Fitting an antibody to a 2Fe-2S ferredoxin-type protein

How does a binder grip a surface where arginines and acidic side chains lie among prolines and a tyrosine? It must accommodate both charges while covering the rings. That is the problem posed by this site on a 2Fe-2S ferredoxin-type domain-containing protein from Pseudomonadota.

Target sequence: MPPLNIVTFEHNGQTIAVEPGTRLIAAARQAGIFITSDCGGAGECGKCFVTIRDAEAPTPLDLRHVPPDRLVDGARLSCQYIVRRDCSVYIPPGKRRLNRFD

Starting antibody Fv: VH: QVQLQQSGAELVRPGTSVKVSCKASGYTFTYYDMQWIKQRPGQGLEWIGVISPGEGGADYNANFKGKATLTADKSSSIVYMQLSSLTSDDSAVYFCARSGLRSYNILGYWGQGTTLTVSS VL: DVVMTQTPLSLPVSLGDQASISCSSSQSLLHFNGINYLHWYLQKPGQSPKLLIYKASNRDSGVPDRFSGSGSGTYFTLKISRVEAEDLGVYFCSQSIKLLPTFGGGTKLEIK

Predicted complex (target, then binder):
Amino acid sequence: MPPLNIVTFEHNGQTIAVEPGTRLIAAARQAGIFITSDCGGAGECGKCFVTIRDAEAPTPLDLRHVPPDRLVDGARLSCQYIVRRDCSVYIPPGKRRLNRFD
Amino acid sequence: QVQLQQSGAELVRPGTSVKVSCKASGYTFTYYDMQWIKQRPGQGLEWIGVISPGEGGADYNANFKGKATLTADKSSSIVYMQLSSLTSDDSAVYFCARSGLRSYNILGYWGQGTTLTVSS
Amino acid sequence: DVVMTQTPLSLPVSLGDQASISCSSSQSLLHFNGINYLHWYLQKPGQSPKLLIYKASNRDSGVPDRFSGSGSGTYFTLKISRVEAEDLGVYFCSQSIKLLPTFGGGTKLEIK
């Protein structure tokens, strides 16, 4: 059986187990956390970036949309970040909605 | 380069409210969260909460829910902290701070502090 | 909450002495990524705190190499190899393993 990856959401301590290859924004959605995004996950608006402890290397879309000094801090576009191992993520209060319609 | 300039000292009476400001410069205001720290003599440092100035949301230490309210004005690059129903326990120095290094809540940039004295 | 305990509360020294400050935590500060989220700040008299050491052992920019941090898990140490007058003040440890950061009670480094 394939191992699941544990995503920890640091603002509330919540965890979710997801299949490898799940996008981080989708993992958050499965945990009931709705990350602000204007572009529907296409990676074009840059609104969905969050901070990940020990983040994997930035993608070209991260390089385009995430401020350079935030990339060094582990900021990544949650809509483009693929969960390949256990990770911890900080989603700022301004990027979280109570539901997807807020 | 990064500077956090706080408003001046306040002397206020119990039961009133006060609003402390923190003006940010030298960086893009909406890209970084701003945090607030309370320092009382003998109590050390206590985290109050964090605000995301771009979108305006805040998280609070449970000890400060109902006491502190964080707001931001993007056009002026100022974060505000309002403290309500003041008591002598609120007498302290209050700092705004921003992360300056590669991780959560590593506070590399601090304002100069605002002294609040609540006196009957 | 993660409780941070510093010892000693006061550390009198002569200039040129070696100094050592300890910090312990009620929970491990070692993340599963292998990093200890323990930081040290120095607050000089009349000033705001300034970051000194981050992630247990990394000096912030401009911090002299006479400062060193060590430790893992629940016990950490800050050492100053030769104390200078500019090193006097209150040292705080802090954890960022949780969203709610907490601080040690402080260690005052002062001339005896």
């Amino acid at each position: 059986m394939p191992p699941l990856n544990i995503v920890t959401f640091e603002h509330n301590g919540q965890t979710i187990a997801v299949e490898p290859g799940t996008r981080l924004i989708a993992a958050a959605r499965q945990a009931g956390i709705f990350i602000t995004s204007d572009c529907g996950g296409a990676g074009e608006c840059g609104k969905c970036f969050v901070t990940i402890r020990d983040a994997e290397a930035p993608t070209p879309l991260d390089l385009r949309h995430v401020p350079p000094d935030r990339l060094v801090d582990g900021a990544r576009l949650s809509c483009q970040y693929i969960v390949r191992r256990d990770c911890s993520v900080y989603i700022p209060p301004g990027k979280r909605r109570l539901n997807r319609f807020d | 380069q990064v500077q956090l300039q706080q408003s001046g000292a306040e002397l206020v009476r119990p039961g009133t409210s006060v609003k402390v400001s923190c003006k940010a410069s030298g960086y893009t205001f909406t890209y970084y969260d701003m945090q607030w720290i309370k320092q009382r003599p003998g109590q050390g440092l206590e985290w109050i909460g964090v605000i995301s100035p771009g979108e305006g949301g805040a998280d609070y230490n449970a000890n400060f829910k109902g006491k502190a309210t964080l707001t931001a004005d993007k056009s002026s690059s100022i974060v505000y902290m309002q403290l309500s129903s003041l008591t002598s326990d609120d007498s302290a120095v209050y700092f705004c701070a921003r992360s300056g290094l590669r991780s959560y809540n590593i506070l590399g940039y601090w304002g100069q502090g605002t002294t609040l004295t609540v006196s009957s | 909450d993660v409780v941070m305990t510093q010892t000693p509360l006061s550390l009198p020294v002569s200039l040129g002495d070696q100094a050592s400050i300890s910090c312990s935590s009620s929970q491990s500060l070692l993340h599963f990524n292998g990093i200890n989220y323990l930081h040290w700040y120095l607050q000089k008299p009349g000033q705001s705190p300034k970051l000194l050491i981050y992630k247990a052992s990394n000096r912030d920019s401009g911090v002299p190499d006479r400062f060193s941090g060590s430790g893992s898990g629940t016990y950490f140490t800050l050492k100053i190899s030769r104390v200078e007058a500019e090193d006097l003040g209150v040292y705080f440890c802090s954890q960022s393993i949780k969203l709610l950061p907490t601080f040690g009670g402080g260690t005052k480094l002062e001339i005896k």

All structures and binding outcomes here are computed predictions, with nothing measured experimentally. Numbering is sequential along each chain. Binder residues are marked heavy-chain or light-chain, and unmarked residues belong to the target. Each variant is built on the running best, initially the starting antibody.

Problem: Where does the light-chain I97V variant stand against the running best?

Solution: Level in predicted binding. This CDR-L3 position gives up its backbone hydrogen bond to R53, and heavy-chain Y104 also loses contact with that arginine. Neither contact appears essential, and the running best is unchanged.

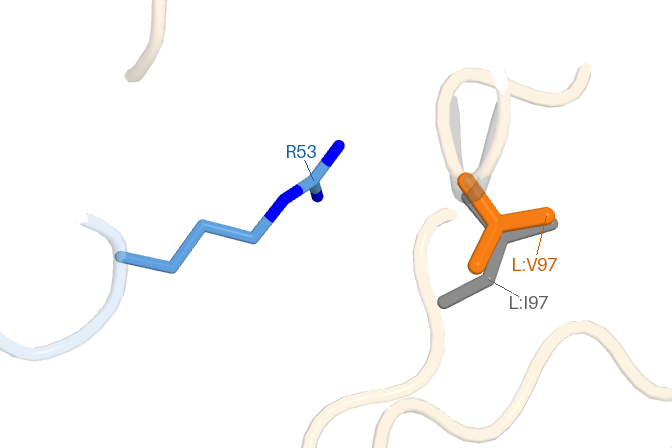
Light-chain I97V beside R53, with the old side chain gray, the new one orange and target residues blue. Here and below, any dashes link polar atoms that lie close in one sampled model; the text goes by what most predictions agree on, which may be fewer bonds.

Problem: Does the light-chain L99I variant enhance binding?

Solution: No, predicted binding is essentially unaltered. Either isomer lies against H11 and Y90 from CDR-L3, so moving the branch seems to matter little. Leucine stays.

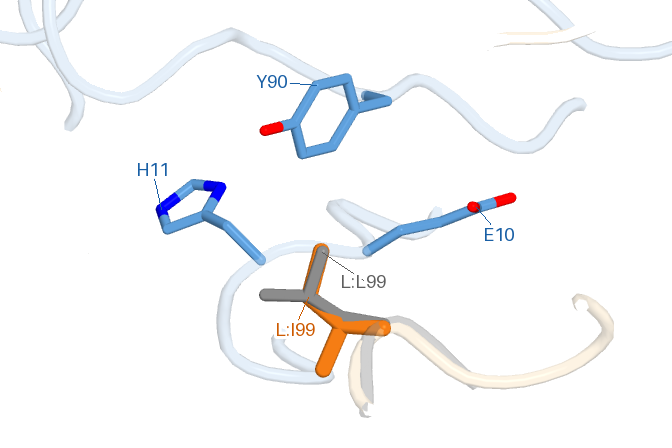
Light-chain L99I with E10, H11 and Y90.

Problem: Would swapping the running best for the heavy-chain G57E variant improve it?

Solution: No, the change is predicted to be lateral and is not kept. In CDR-H2, glycine only grazes P93 and G94, whereas glutamate rests on both. The cost of partly burying a charge may cancel the added contact.

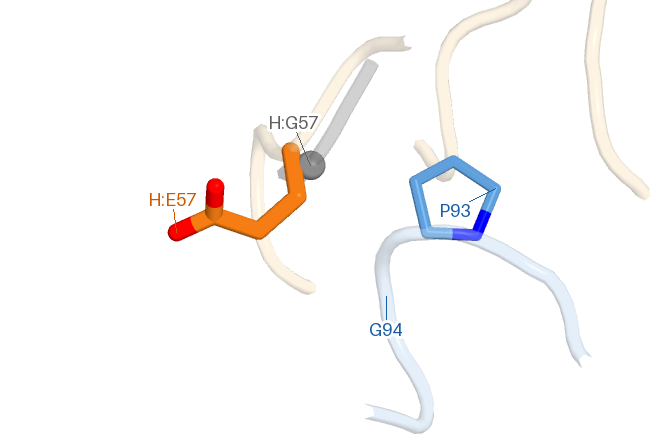
Heavy-chain G57E with P93 and G94.

Problem: Is the light-chain Y37N variant likely to gain or lose affinity?

Solution: It is predicted to lose a great deal. The CDR-L1 tyrosine lies against R53, a support that short, polar asparagine probably cannot provide. The variant cannot be placed reliably on the target, so its contacts are unknown.

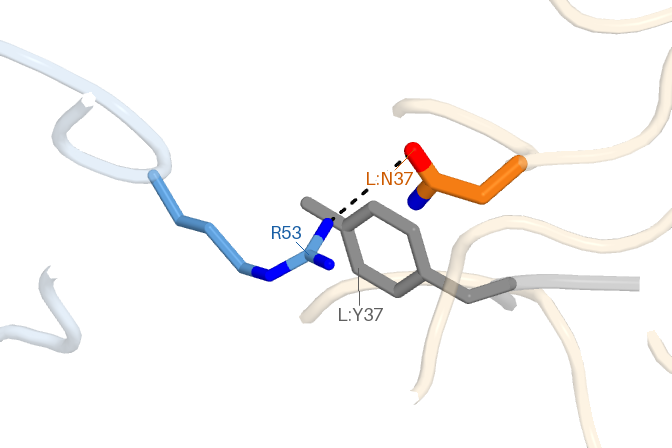
Light-chain Y37N with R53.

Problem: Where does the variant combining heavy-chain Y31L, E55N and Y104T stand?

Solution: Behind the running best in predicted binding. Leucine preserves the CDR-H1 contacts with P67 and R70, and asparagine in CDR-H2 adds a hydrogen bond to the G94 backbone. In CDR-H3, however, tyrosine covers E10, T51, R53 and Y90, while threonine reaches only Y90. That shrinkage is a plausible cause, though no mutation is isolated.

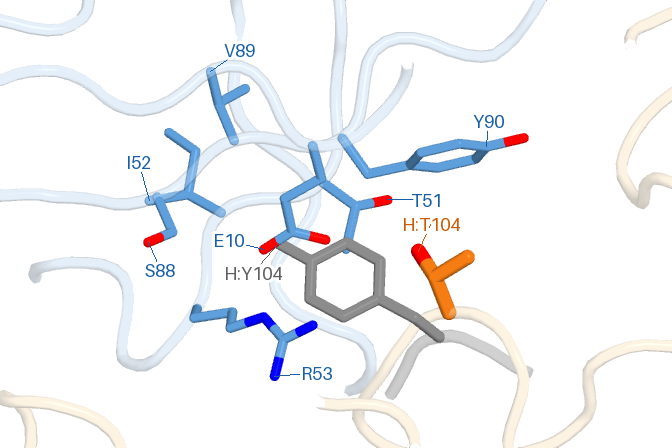
Heavy-chain Y104T with E10, T51, R53 and Y90.

Problem: Does combining heavy-chain E55Q with light-chain H31Q and N33M enhance binding?

Solution: No, it reduces predicted binding. Heavy-chain Q55 trades G94 for F49, P92 and K95, hydrogen bonding to the F49 backbone. In CDR-L1, light-chain Q31 loses histidine's hydrogen bond to S88 and most contact with R53, while light-chain M33 meets R85 instead of D54. Hydrogen bonds rearrange elsewhere too, suggesting a shifted fit that cannot be blamed on one mutation.

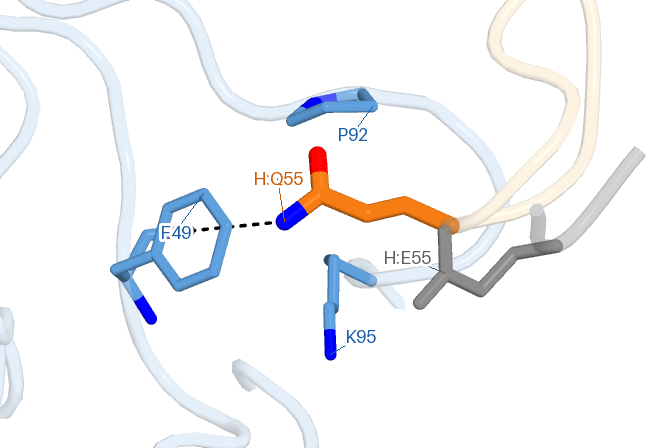
Heavy-chain E55Q with F49, P92 and K95, the old binder overlaid on the new pose.

Problem: Would adopting the heavy-chain Y31R variant be an improvement?

Solution: No, it is a large predicted setback. Contact with P67 and the backbone hydrogen bond to R70 both survive, so the contacts do not explain it. Repulsion between the new positive charge and R70 is one possibility.

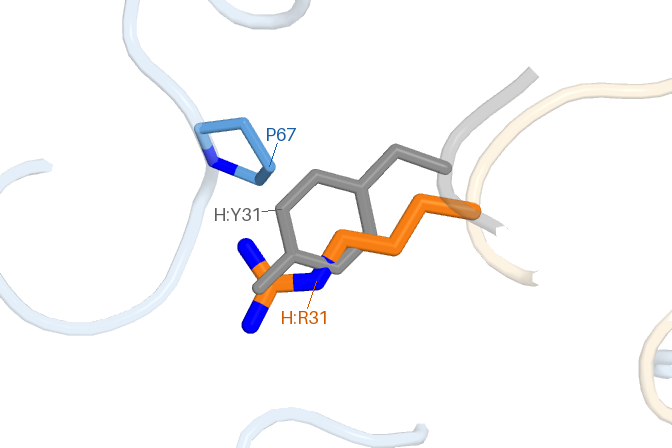
Heavy-chain Y31R with P67.

Problem: Assess whether the light-chain Y37F variant gains or loses affinity.

Solution: It is expected to lose affinity. Phenylalanine still lies against R53, but neighboring CDR-L1 contacts adjust and heavy-chain Y104 leaves E10. Since asparagine fares worse still, both tyrosine's ring and its hydroxyl probably contribute.

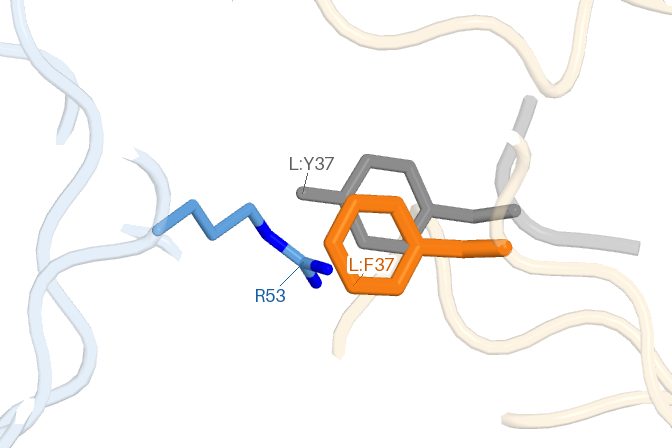
Light-chain Y37F with R53.

Problem: How does the light-chain F32L variant compare with the running best?

Solution: It falls behind in modelled binding. Phenylalanine in CDR-L1 covers D86 and C87, whereas leucine finds no lasting contact. A broad, flat ring seems necessary to reach this patch.

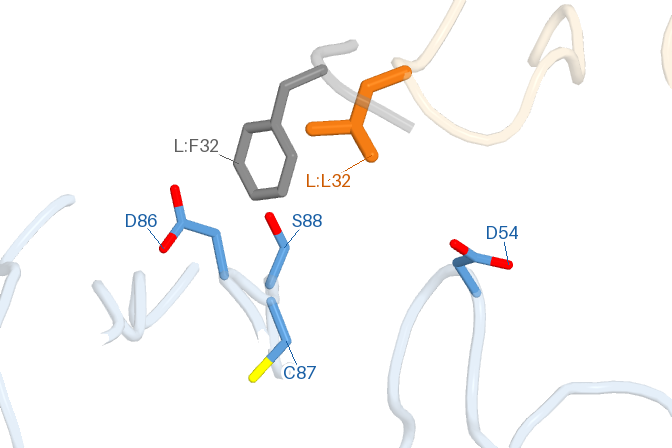
Light-chain F32L with D54, D86, C87 and S88.

Problem: Does the heavy-chain G57A variant enhance binding?

Solution: Yes, it enhances predicted binding and becomes the running best. Alanine settles against P93, which glycine only brushes. Elsewhere, heavy-chain L101 gains D69 while heavy-chain Y104 loses E10 and R53. A methyl group plausibly suits the nonpolar proline ring without the charge or bulk of glutamate.

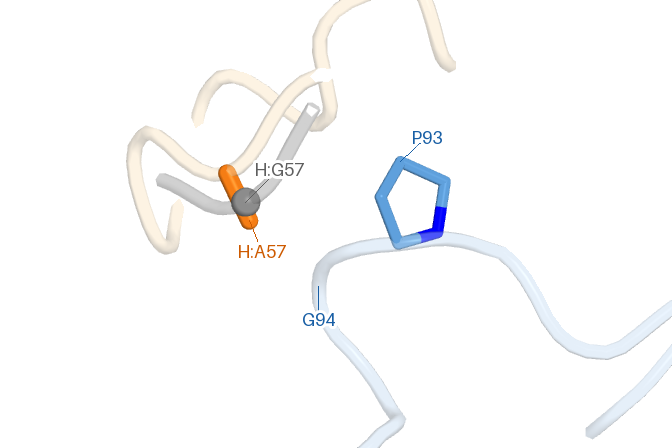
Heavy-chain G57A with P93 and G94.

Problem: Would switching to the heavy-chain V50A variant improve the design?

Solution: No, a setback is predicted. Valine in CDR-H2 presses against P93, and alanine scarcely reaches it. The same proline apparently needs a larger nonpolar partner from this position.

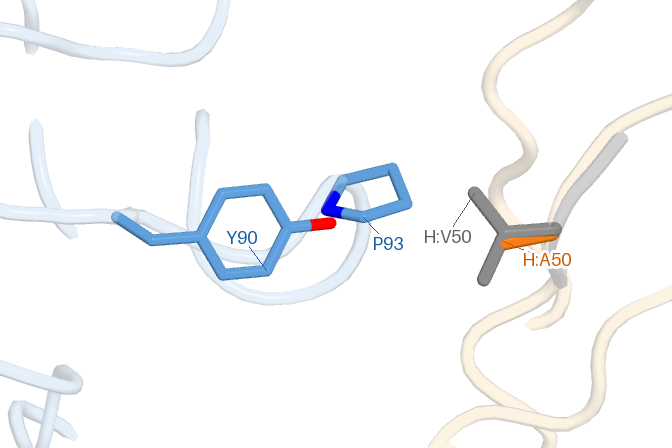
Heavy-chain V50A with Y90 and P93.

Problem: Is affinity likely to rise or fall in the light-chain L99Y variant?

Solution: It is predicted to rise, and the mutation is carried forward. Tyrosine keeps leucine's contacts with H11 and Y90 and extends to E10. A ring with a polar tip may suit this partly aromatic, partly charged patch better than leucine or isoleucine.

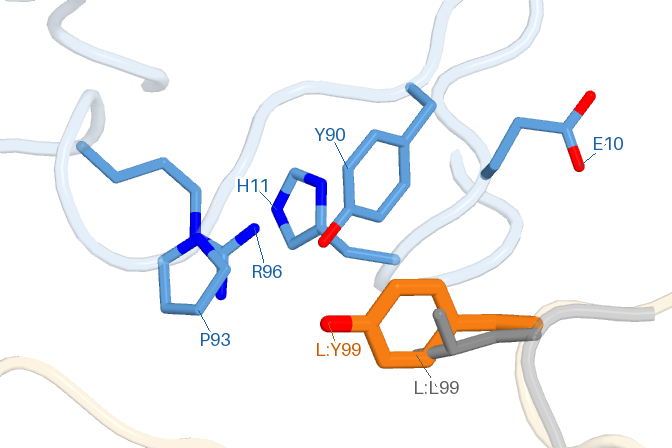
Light-chain L99Y with E10, H11 and Y90.

Problem: Where does the heavy-chain S99H variant stand?

Solution: Level with the running best in predicted binding, so serine stays. Serine in CDR-H3 has no stable target partner, while histidine touches R70 and hydrogen bonds to D73. These additions may only repay the cost of displacing water from charged groups.

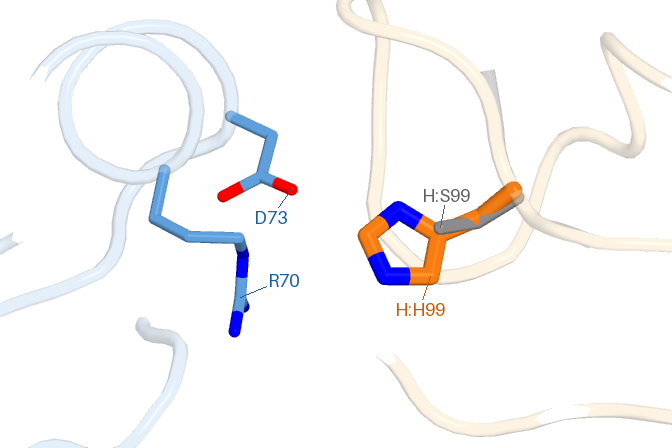
Heavy-chain S99H with R70 and D73.

Problem: Does the variant with heavy-chain Y31D, A58T and R102K enhance binding?

Solution: No, computed binding is about the same, and none is kept. Aspartate preserves the P67 contact and backbone hydrogen bond to R70. Threonine, like alanine, only skims P93, and lysine in CDR-H3 turns a glancing contact with D73 into a backbone hydrogen bond. Individual effects could be offsetting one another.

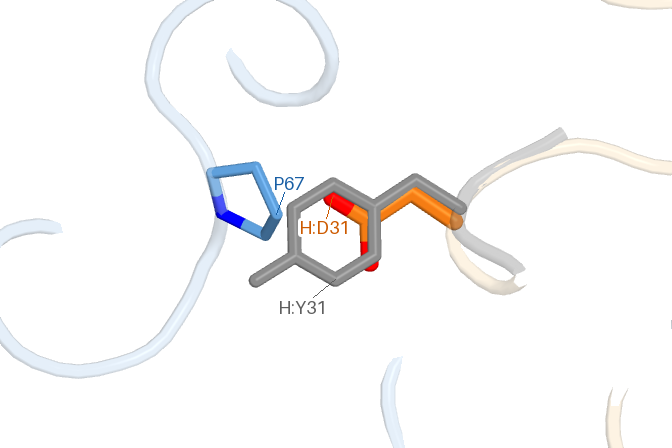
Heavy-chain Y31D with P67.

Problem: Would replacing the running best with the light-chain S96T variant help?

Solution: No, it is a lateral move in the prediction, and serine remains. Both residues hydrogen bond to R53 through the CDR-L3 backbone, which probably makes the extra methyl group unimportant.

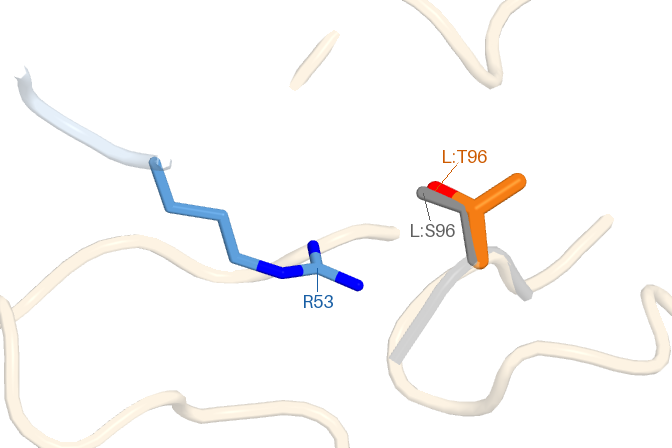
Light-chain S96T with R53.

Problem: Assess whether combining heavy-chain D33E and L101R with light-chain Y99A gains or loses affinity.

Solution: A gain is predicted, and this variant becomes the running best. In CDR-H1, aspartate's hydrogen bond to Y90 gives way to glutamate resting on P92. In CDR-H3, leucine grazes V72 and D73, while arginine has no consistent contact. Light-chain A99 keeps E10 and Y90 but loses H11, and heavy-chain Y104 gains R70 and D73. The loops may be settling into a better joint fit, but no single mutation can be credited.

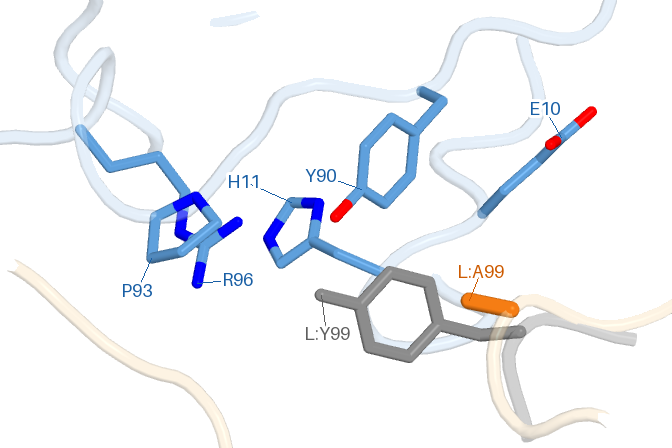
Light-chain Y99A with E10, H11 and Y90.

Problem: Where does the heavy-chain Y32I variant stand against the running best?

Solution: Level in predicted binding, so tyrosine stays. The CDR-H1 ring leans on R70, which isoleucine hardly reaches. That contact seems dispensable, perhaps because heavy-chain Y104 also covers R70.

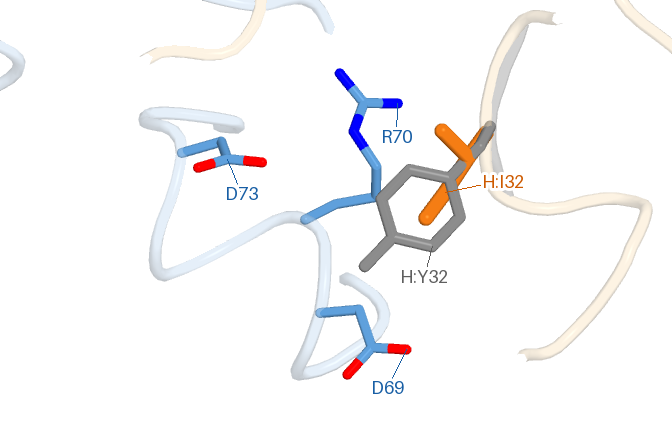
Heavy-chain Y32I with D69, R70 and D73.

The overall best design differs from the start by heavy-chain D33E, G57A and L101R and light-chain L99A. It is predicted to bind far better, with a confidently modelled interface.

Final sequence: VH: QVQLQQSGAELVRPGTSVKVSCKASGYTFTYYEMQWIKQRPGQGLEWIGVISPGEGAADYNANFKGKATLTADKSSSIVYMQLSSLTSDDSAVYFCARSGRRSYNILGYWGQGTTLTVSS VL: DVVMTQTPLSLPVSLGDQASISCSSSQSLLHFNGINYLHWYLQKPGQSPKLLIYKASNRDSGVPDRFSGSGSGTYFTLKISRVEAEDLGVYFCSQSIKALPTFGGGTKLEIK

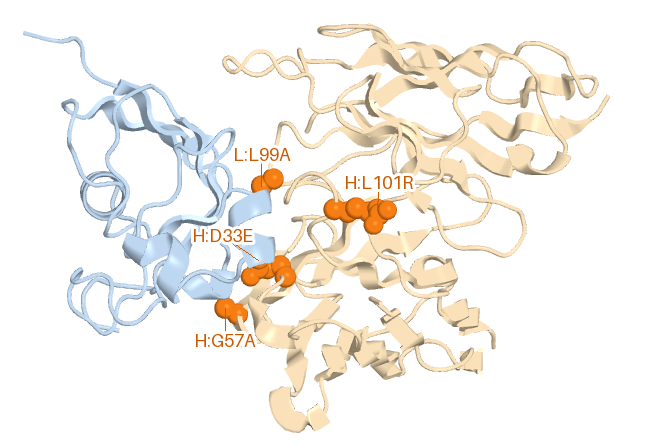
The final complex, with the target pale blue, the binder pale orange and side chains that differ from the start as orange spheres.

What does this target want from a binder? Around P93, the predictions favor compact nonpolar side chains, namely heavy-chain V50 and A57, alongside heavy-chain D59, which forms a salt bridge to R96. They favor aromatic rings at light-chain Y37 against R53, at light-chain F32 against D86 and C87, and probably at heavy-chain Y104 across T51, R70, D73 and Y90. At light-chain position 99, the favored designs reach both E10 and Y90, using tyrosine, or alanine when accompanied by heavy-chain E33 and R101.

The predictions argue against arginine at heavy-chain position 31, shrinking heavy-chain V50, removing those CDR-L1 rings, and even dropping the hydroxyl of light-chain Y37. An added hydrogen bond does not reliably help, so they favor preserving the aromatic contacts and fitting closely around P93.